Mutating a minibinder against a Glycomyces acyl carrier protein

The target was an acyl carrier protein from Glycomyces: MHVRVRFAAPAERIAAGISAADGVVEAIDEDRRLLVLGGSDPLTMAAFLCMFDVDFELLDAGPVPDALHTVENRCRKASKSLQS

The starting minibinder was: SPVKDAILEKMALMITVQEIFIDALDEIDGDEAEELRKEAKKLLRKFKKSAKDVANGDDDDEEAKKVLKKLRKDQKAFFAKFFKFERKRRAKKS

The two are predicted to dock like this:
């Protein structure tokens, strides 16, 4: 399965987060990049995207939006368990 | 400390993400998947220990930032290995 993600950032800010294994970065313009990420498991793909420090928009992502909600919910629970 | 609170929030994200990857590897058979799973669990233990150290107030803000930066670098290296493995597995699946 492939996920298309639009980042509002130049390639330099994206390149550090992308492995050579399955990521292809294409320029939209000077300040925006399109990432095409391949994978078999929507949850690991969503979790990986959450580790970027740049806002992103999912364009053609199949089950990944639902997986993002799952990741966010788990993070919220984990953060609360660390609070007093 | 707002700085430590922000660092702990990022560490919680890293821990949650790492657990998701371990769960994914638990579903995959083979020696390479087992080796990756062992590496992922070792890294998870490192994340949890560091988060406890920060939460207990042992580090100042500057030291906590350095720890987070190092842990993020370690996790990025793991991601590269995971997706390389998954690509090879996908190509060989019959």

All structures and binding effects described here were predicted by computation, and none was measured.

The first design carried L8F in helix 1 of the binder, and predicted affinity stayed about level. The leucine had only grazed target L82, whereas the larger phenylalanine rested against it. Gains and losses elsewhere may have cancelled out. The parent sequence, meaning the best design so far, stayed as it was.

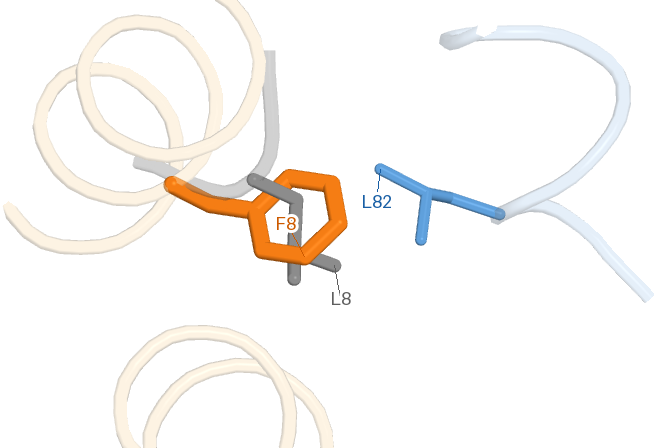
Binder L8F beside target L82, with the old side chain in gray, the new one in orange and the target in blue. Throughout, dashed lines are the polar contacts of just the one model drawn; some don't hold up in repeat predictions, and the text doesn't count them.

D5P, near the start of helix 1, was predicted to strengthen binding. The aspartate had no steady partner, but the backbone at P5 formed a hydrogen bond with target Q83, which binder L8 now touched too. Proline often suits the first turn of a helix and may have steadied this end. Although binder R72 lost its salt bridge to target D53, this design became the parent sequence.

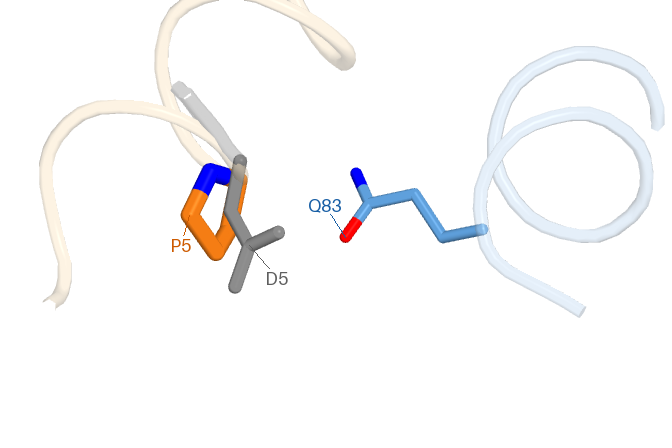
Binder D5P and target Q83.

With R87N in helix 3, computed binding hardly moved. The arginine had lain against target D22, while the shorter asparagine just brushed target G38, and the salt bridge from binder R90 to target D22 disappeared. These interactions apparently contributed little in this setting. R87 was retained.

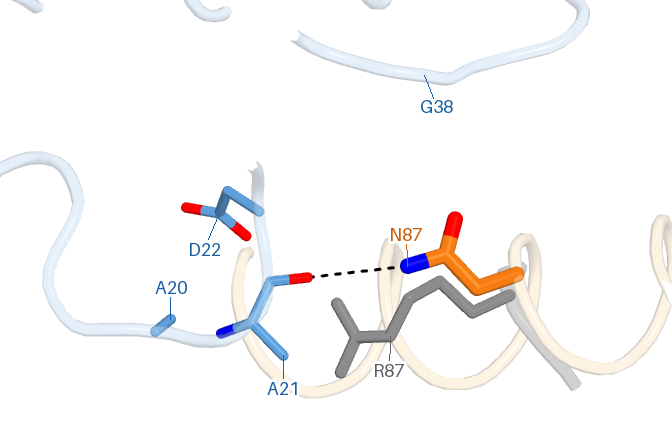
Binder R87N with target A20, A21, D22 and G38.

L13F in helix 1 gave a poorer predicted binder and was dropped. Leucine had nestled among target C50, M51 and C75, but phenylalanine kept only C75. Nearby, binder L8 parted from target Q83 and binder A12 from target S79, suggesting that the ring changed how the helix sat.

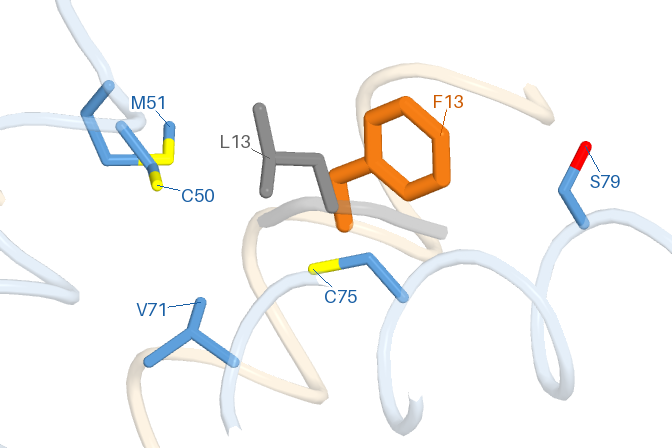
Binder L13F among target C50, M51, V71, C75 and S79.

At the neighboring position, M14F made no real difference to predicted affinity and was not kept. Both methionine and phenylalanine leaned on target M51, so either nonpolar side chain seemed adequate.

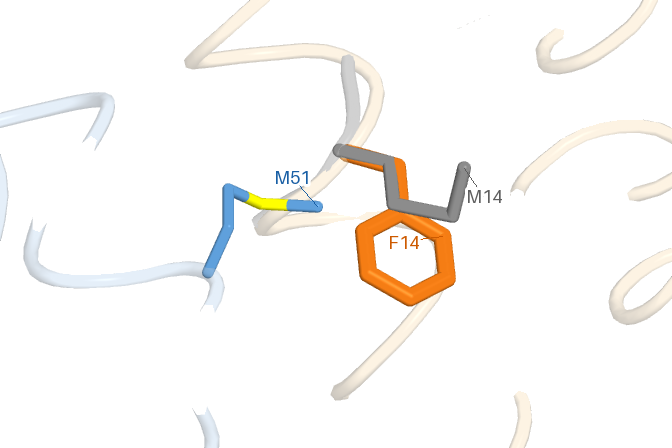
Binder M14F beside target M51.

Computed binding went down with T16E in helix 1. Glutamate preserved the threonine's contacts with target R74 and C75 and added a salt bridge to that arginine, while binder L8 lost target Q83. A salt bridge does not always repay the cost of stripping water from its charges, which may have been the case here. Threonine stayed.

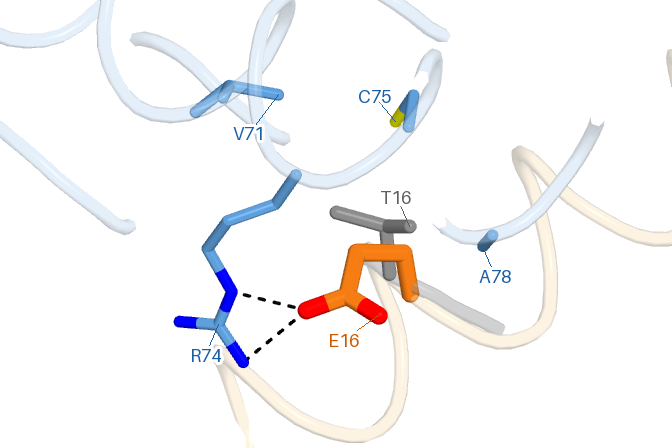
Binder T16E with target V71, R74, C75 and A78.

The M14Y design was about as good a predicted binder as the parent sequence. Tyrosine met target M51 just as methionine and phenylalanine had, with no evident benefit from its hydroxyl. The position appeared tolerant of large side chains, and M14 remained.

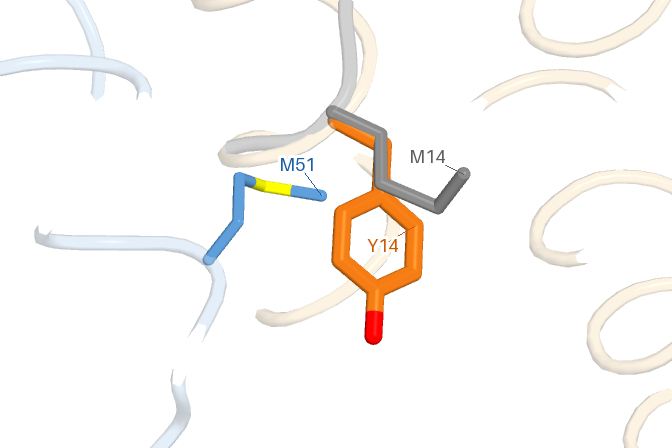
Binder M14Y beside target M51.

Predicted affinity rose with F83H in helix 3. Histidine maintained the phenylalanine's contacts with target A21 and F48, reached target D22, and formed a hydrogen bond to the backbone of target A20. A ring with polar nitrogens plausibly suited this border between nonpolar surface and an acidic loop. H83 joined P5 in the parent sequence.

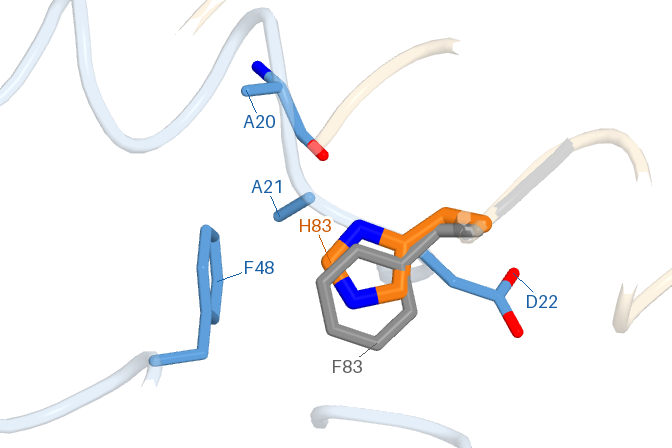
Binder F83H with target A20, A21, D22 and F48.

K76I, also in helix 3, was expected to hurt binding and was discarded. Both side chains touched target A16, so the local contact did not explain the result. The differences lay in helix 1, where binder L13 and M14 lost target M51, and binder F21 moved from target T44 to A47 and M51.

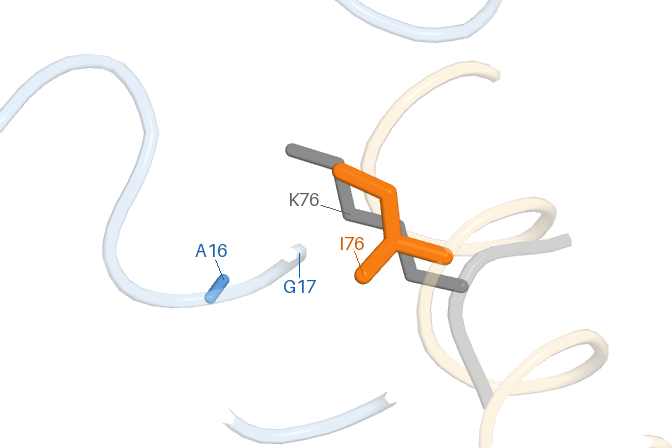
Binder K76I near target A16 and G17.

E9D in helix 1 left computed binding essentially unchanged. Glutamate had skimmed target C75, S79 and Q83, and the shorter aspartate formed hydrogen bonds with S79 and Q83. Such bonds may simply have replaced bonds to water. The mutation was not carried forward.

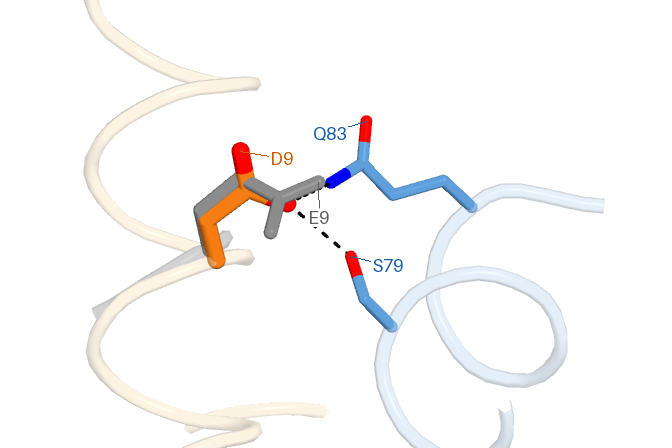
Binder E9D with target S79 and Q83.

L13Y produced a better predicted binder. Tyrosine kept the leucine's contact with target C75 and gave up C50 and M51, while binder L8 gained target L82 and binder I20 gained target V71. Phenylalanine had given up the same partners, in an earlier parent sequence, and fared worse, so neither that loss nor the ring alone explained both results. The hydroxyl may have mattered, though no hydrogen bond to the target was evident. The parent sequence now carried P5, Y13 and H83.

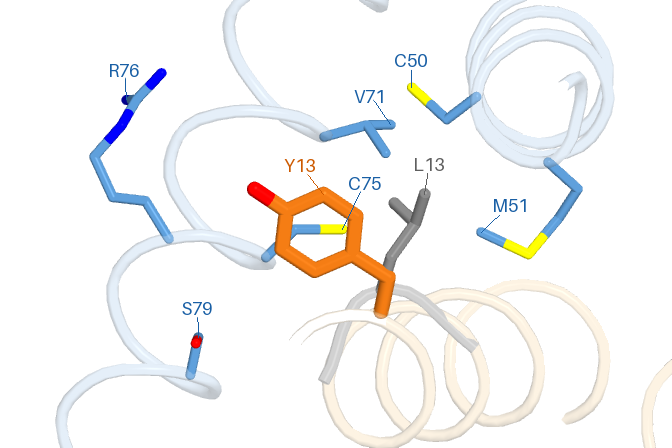
Binder L13Y among target C50, M51, V71, C75, R76 and S79.

Predicted affinity fell with A12Q in helix 1. Alanine had fitted against target A78, S79 and L82. Glutamine lost S79, binder P5 lost its hydrogen bond to target Q83, and binder L8 came away from target L82 and Q83. The longer side chain probably pushed the start of the helix off the target, and alanine was kept.

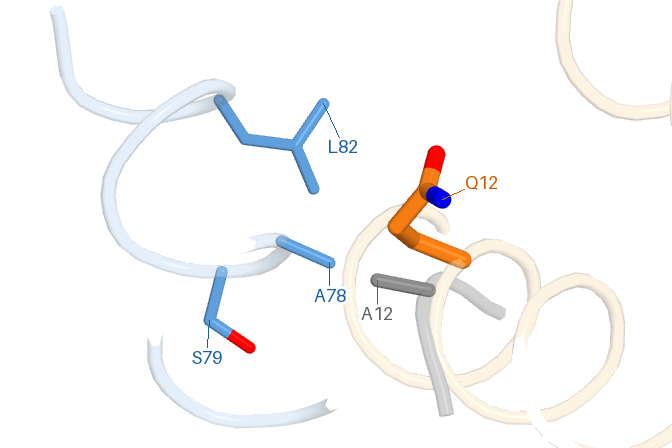
Binder A12Q with target A78, S79 and L82.

A80L in helix 3 was predicted to weaken binding greatly and was rejected. Alanine had sat against target A20, and leucine reached target A16 as well. However, binder K76 lost its own contact with that residue, and binder E86 lost its hydrogen bond to the backbone of target S40. The added bulk seemed to shift the helix.

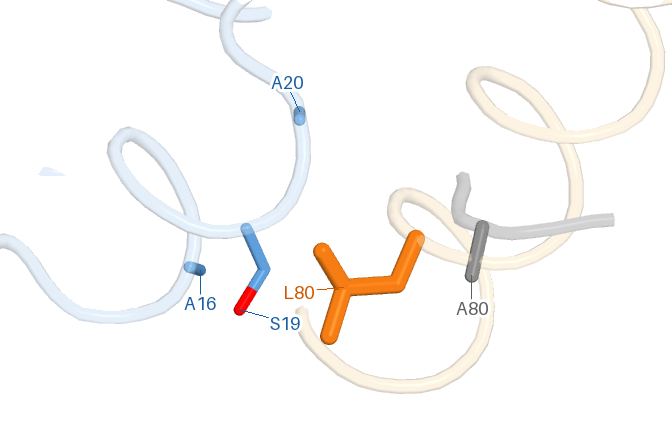
Binder A80L facing target A16, S19 and A20.

Computed binding went down sharply with I20L in helix 1. Isoleucine had spanned a largely nonpolar patch formed by target L43, T44, A47 and V71. Leucine held only V71 of these and turned toward target R74. Since the two side chains are isomers, shape was the likely cause, with isoleucine's branch near the backbone fitting the patch better. I20 stayed.

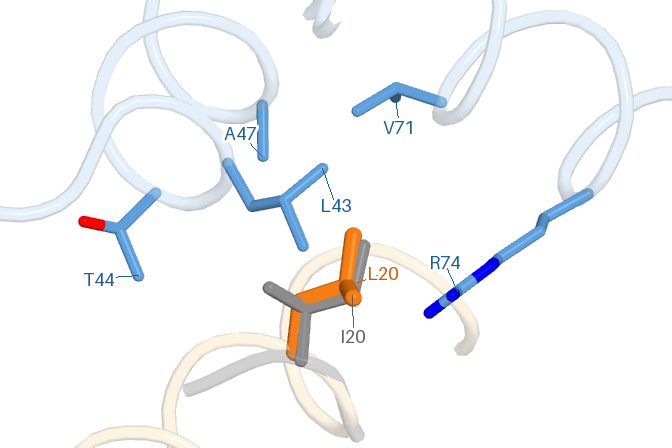
Binder I20L among target L43, T44, A47, V71 and R74.

One residue along, F21R made a far poorer predicted binder and was also set aside. Phenylalanine had covered target T44, whereas arginine lay against target M51, probably an unfavorable place for a charge. The disturbance extended to helix 3, where binder K76 and A80 lost target A16 and A20, respectively.

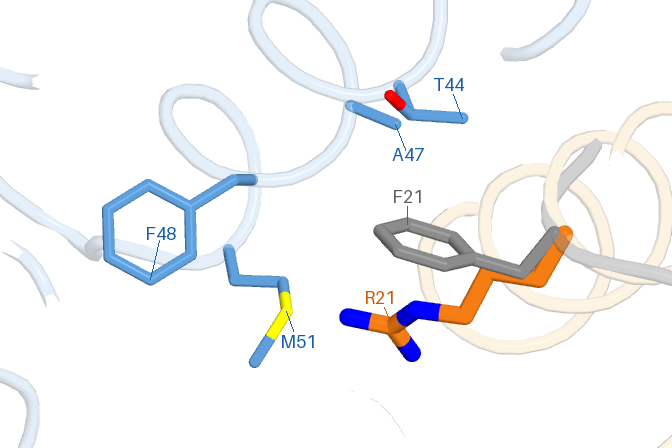
Binder F21R with target T44, A47, F48 and M51.

F79Y in helix 3 was predicted to weaken binding. Tyrosine retained the phenylalanine's contacts with target F48 and M51 and added target A20. In exchange, binder A80 lost target A20, binder H83 lost target F48, and the salt bridge from binder R72 to target D53, present again in the parent sequence, broke. Making room for the hydroxyl may have displaced these neighbors. F79 was retained.

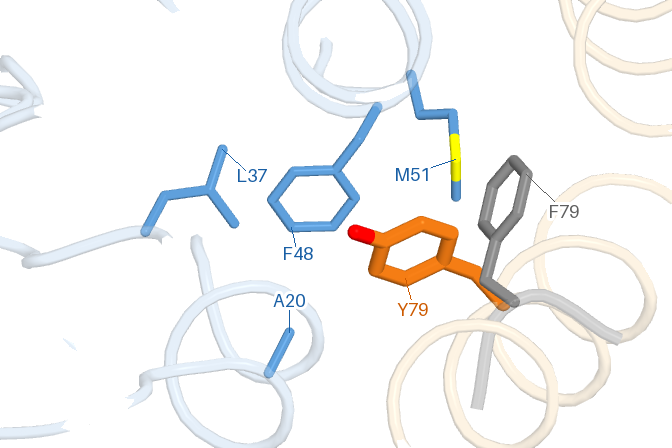
Binder F79Y with target A20, L37, F48 and M51.

When H83F restored the original residue at that position, predicted affinity fell. Phenylalanine touched target A21 and F48 but lacked the histidine's contact with target D22 and its hydrogen bond to the backbone of target A20. Histidine was thus preferred with either leucine or tyrosine at binder position 13, supporting a role for its polar ring, and it stayed.

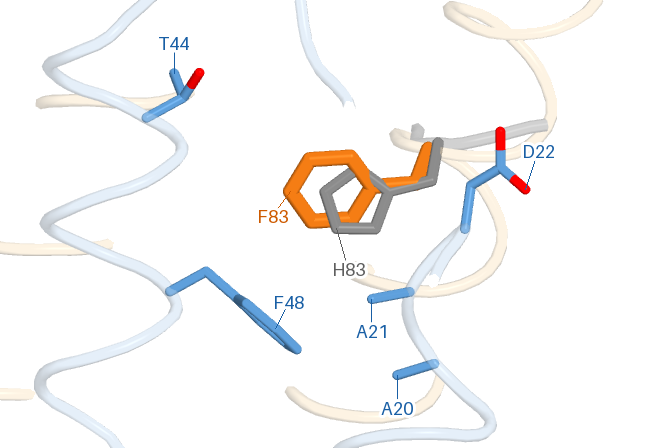
Binder H83F with target A20, A21, D22, T44 and F48.

A80I was expected to hurt binding severely and was not adopted. Isoleucine traded the alanine's contact with target A20 for A16 and S19, and binder R72 and E86 lost their hydrogen bonds to the target backbone at M51 and S40. Together with A80L, this suggested that the gap was too narrow for a branched side chain.

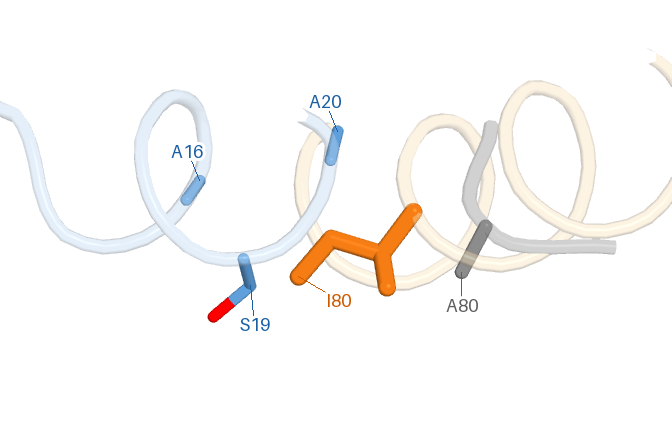
Binder A80I facing target A16, S19 and A20.

The best design overall combined D5P, L13Y and F83H. It was a far better predicted binder than the starting design, and its interface was modelled with confidence.

Its sequence was: SPVKPAILEKMAYMITVQEIFIDALDEIDGDEAEELRKEAKKLLRKFKKSAKDVANGDDDDEEAKKVLKKLRKDQKAFFAKFHKFERKRRAKKS

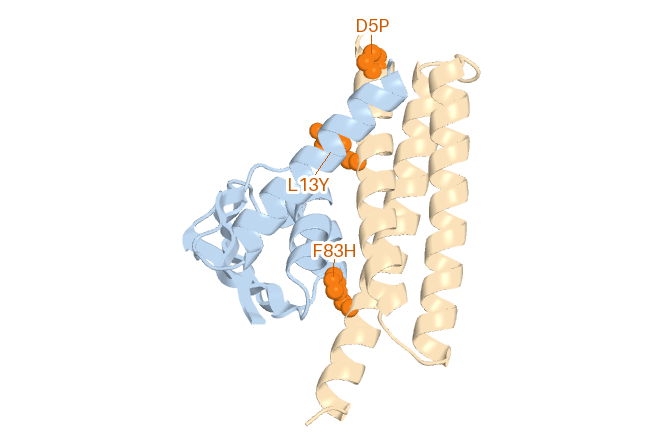
The final complex, with the target in pale blue, the binder in pale orange, and the side chains changed by D5P, L13Y and F83H as orange spheres.

Against this target, the predictions favored a closely fitted, mostly nonpolar interface carried by binder helices 1 and 3. In helix 1, they favored isoleucine at 20 for the patch around target L43 and A47, phenylalanine over arginine at 21, and threonine over glutamate at 16. Tyrosine did best at 13, against target C75, while proline at 5 and a small alanine at 12 suited the stretch from target A78 to Q83. In helix 3, they favored lysine over isoleucine at 76, phenylalanine at 79 against target F48 and M51, alanine at 80 opposite target A20, and a hydrogen-bonding histidine at 83. Binder V17 added nonpolar contact and binder R72, E86 and R90 added polar links, though these were never mutated.

The changes to avoid most, according to the predictions, were bulk at binder position 80, altered branching at 20 and a charged replacement for the ring at 21. A new salt bridge or hydrogen bond did not by itself ensure better predicted binding, and the poorer designs often cost other binder residues their contacts with the target.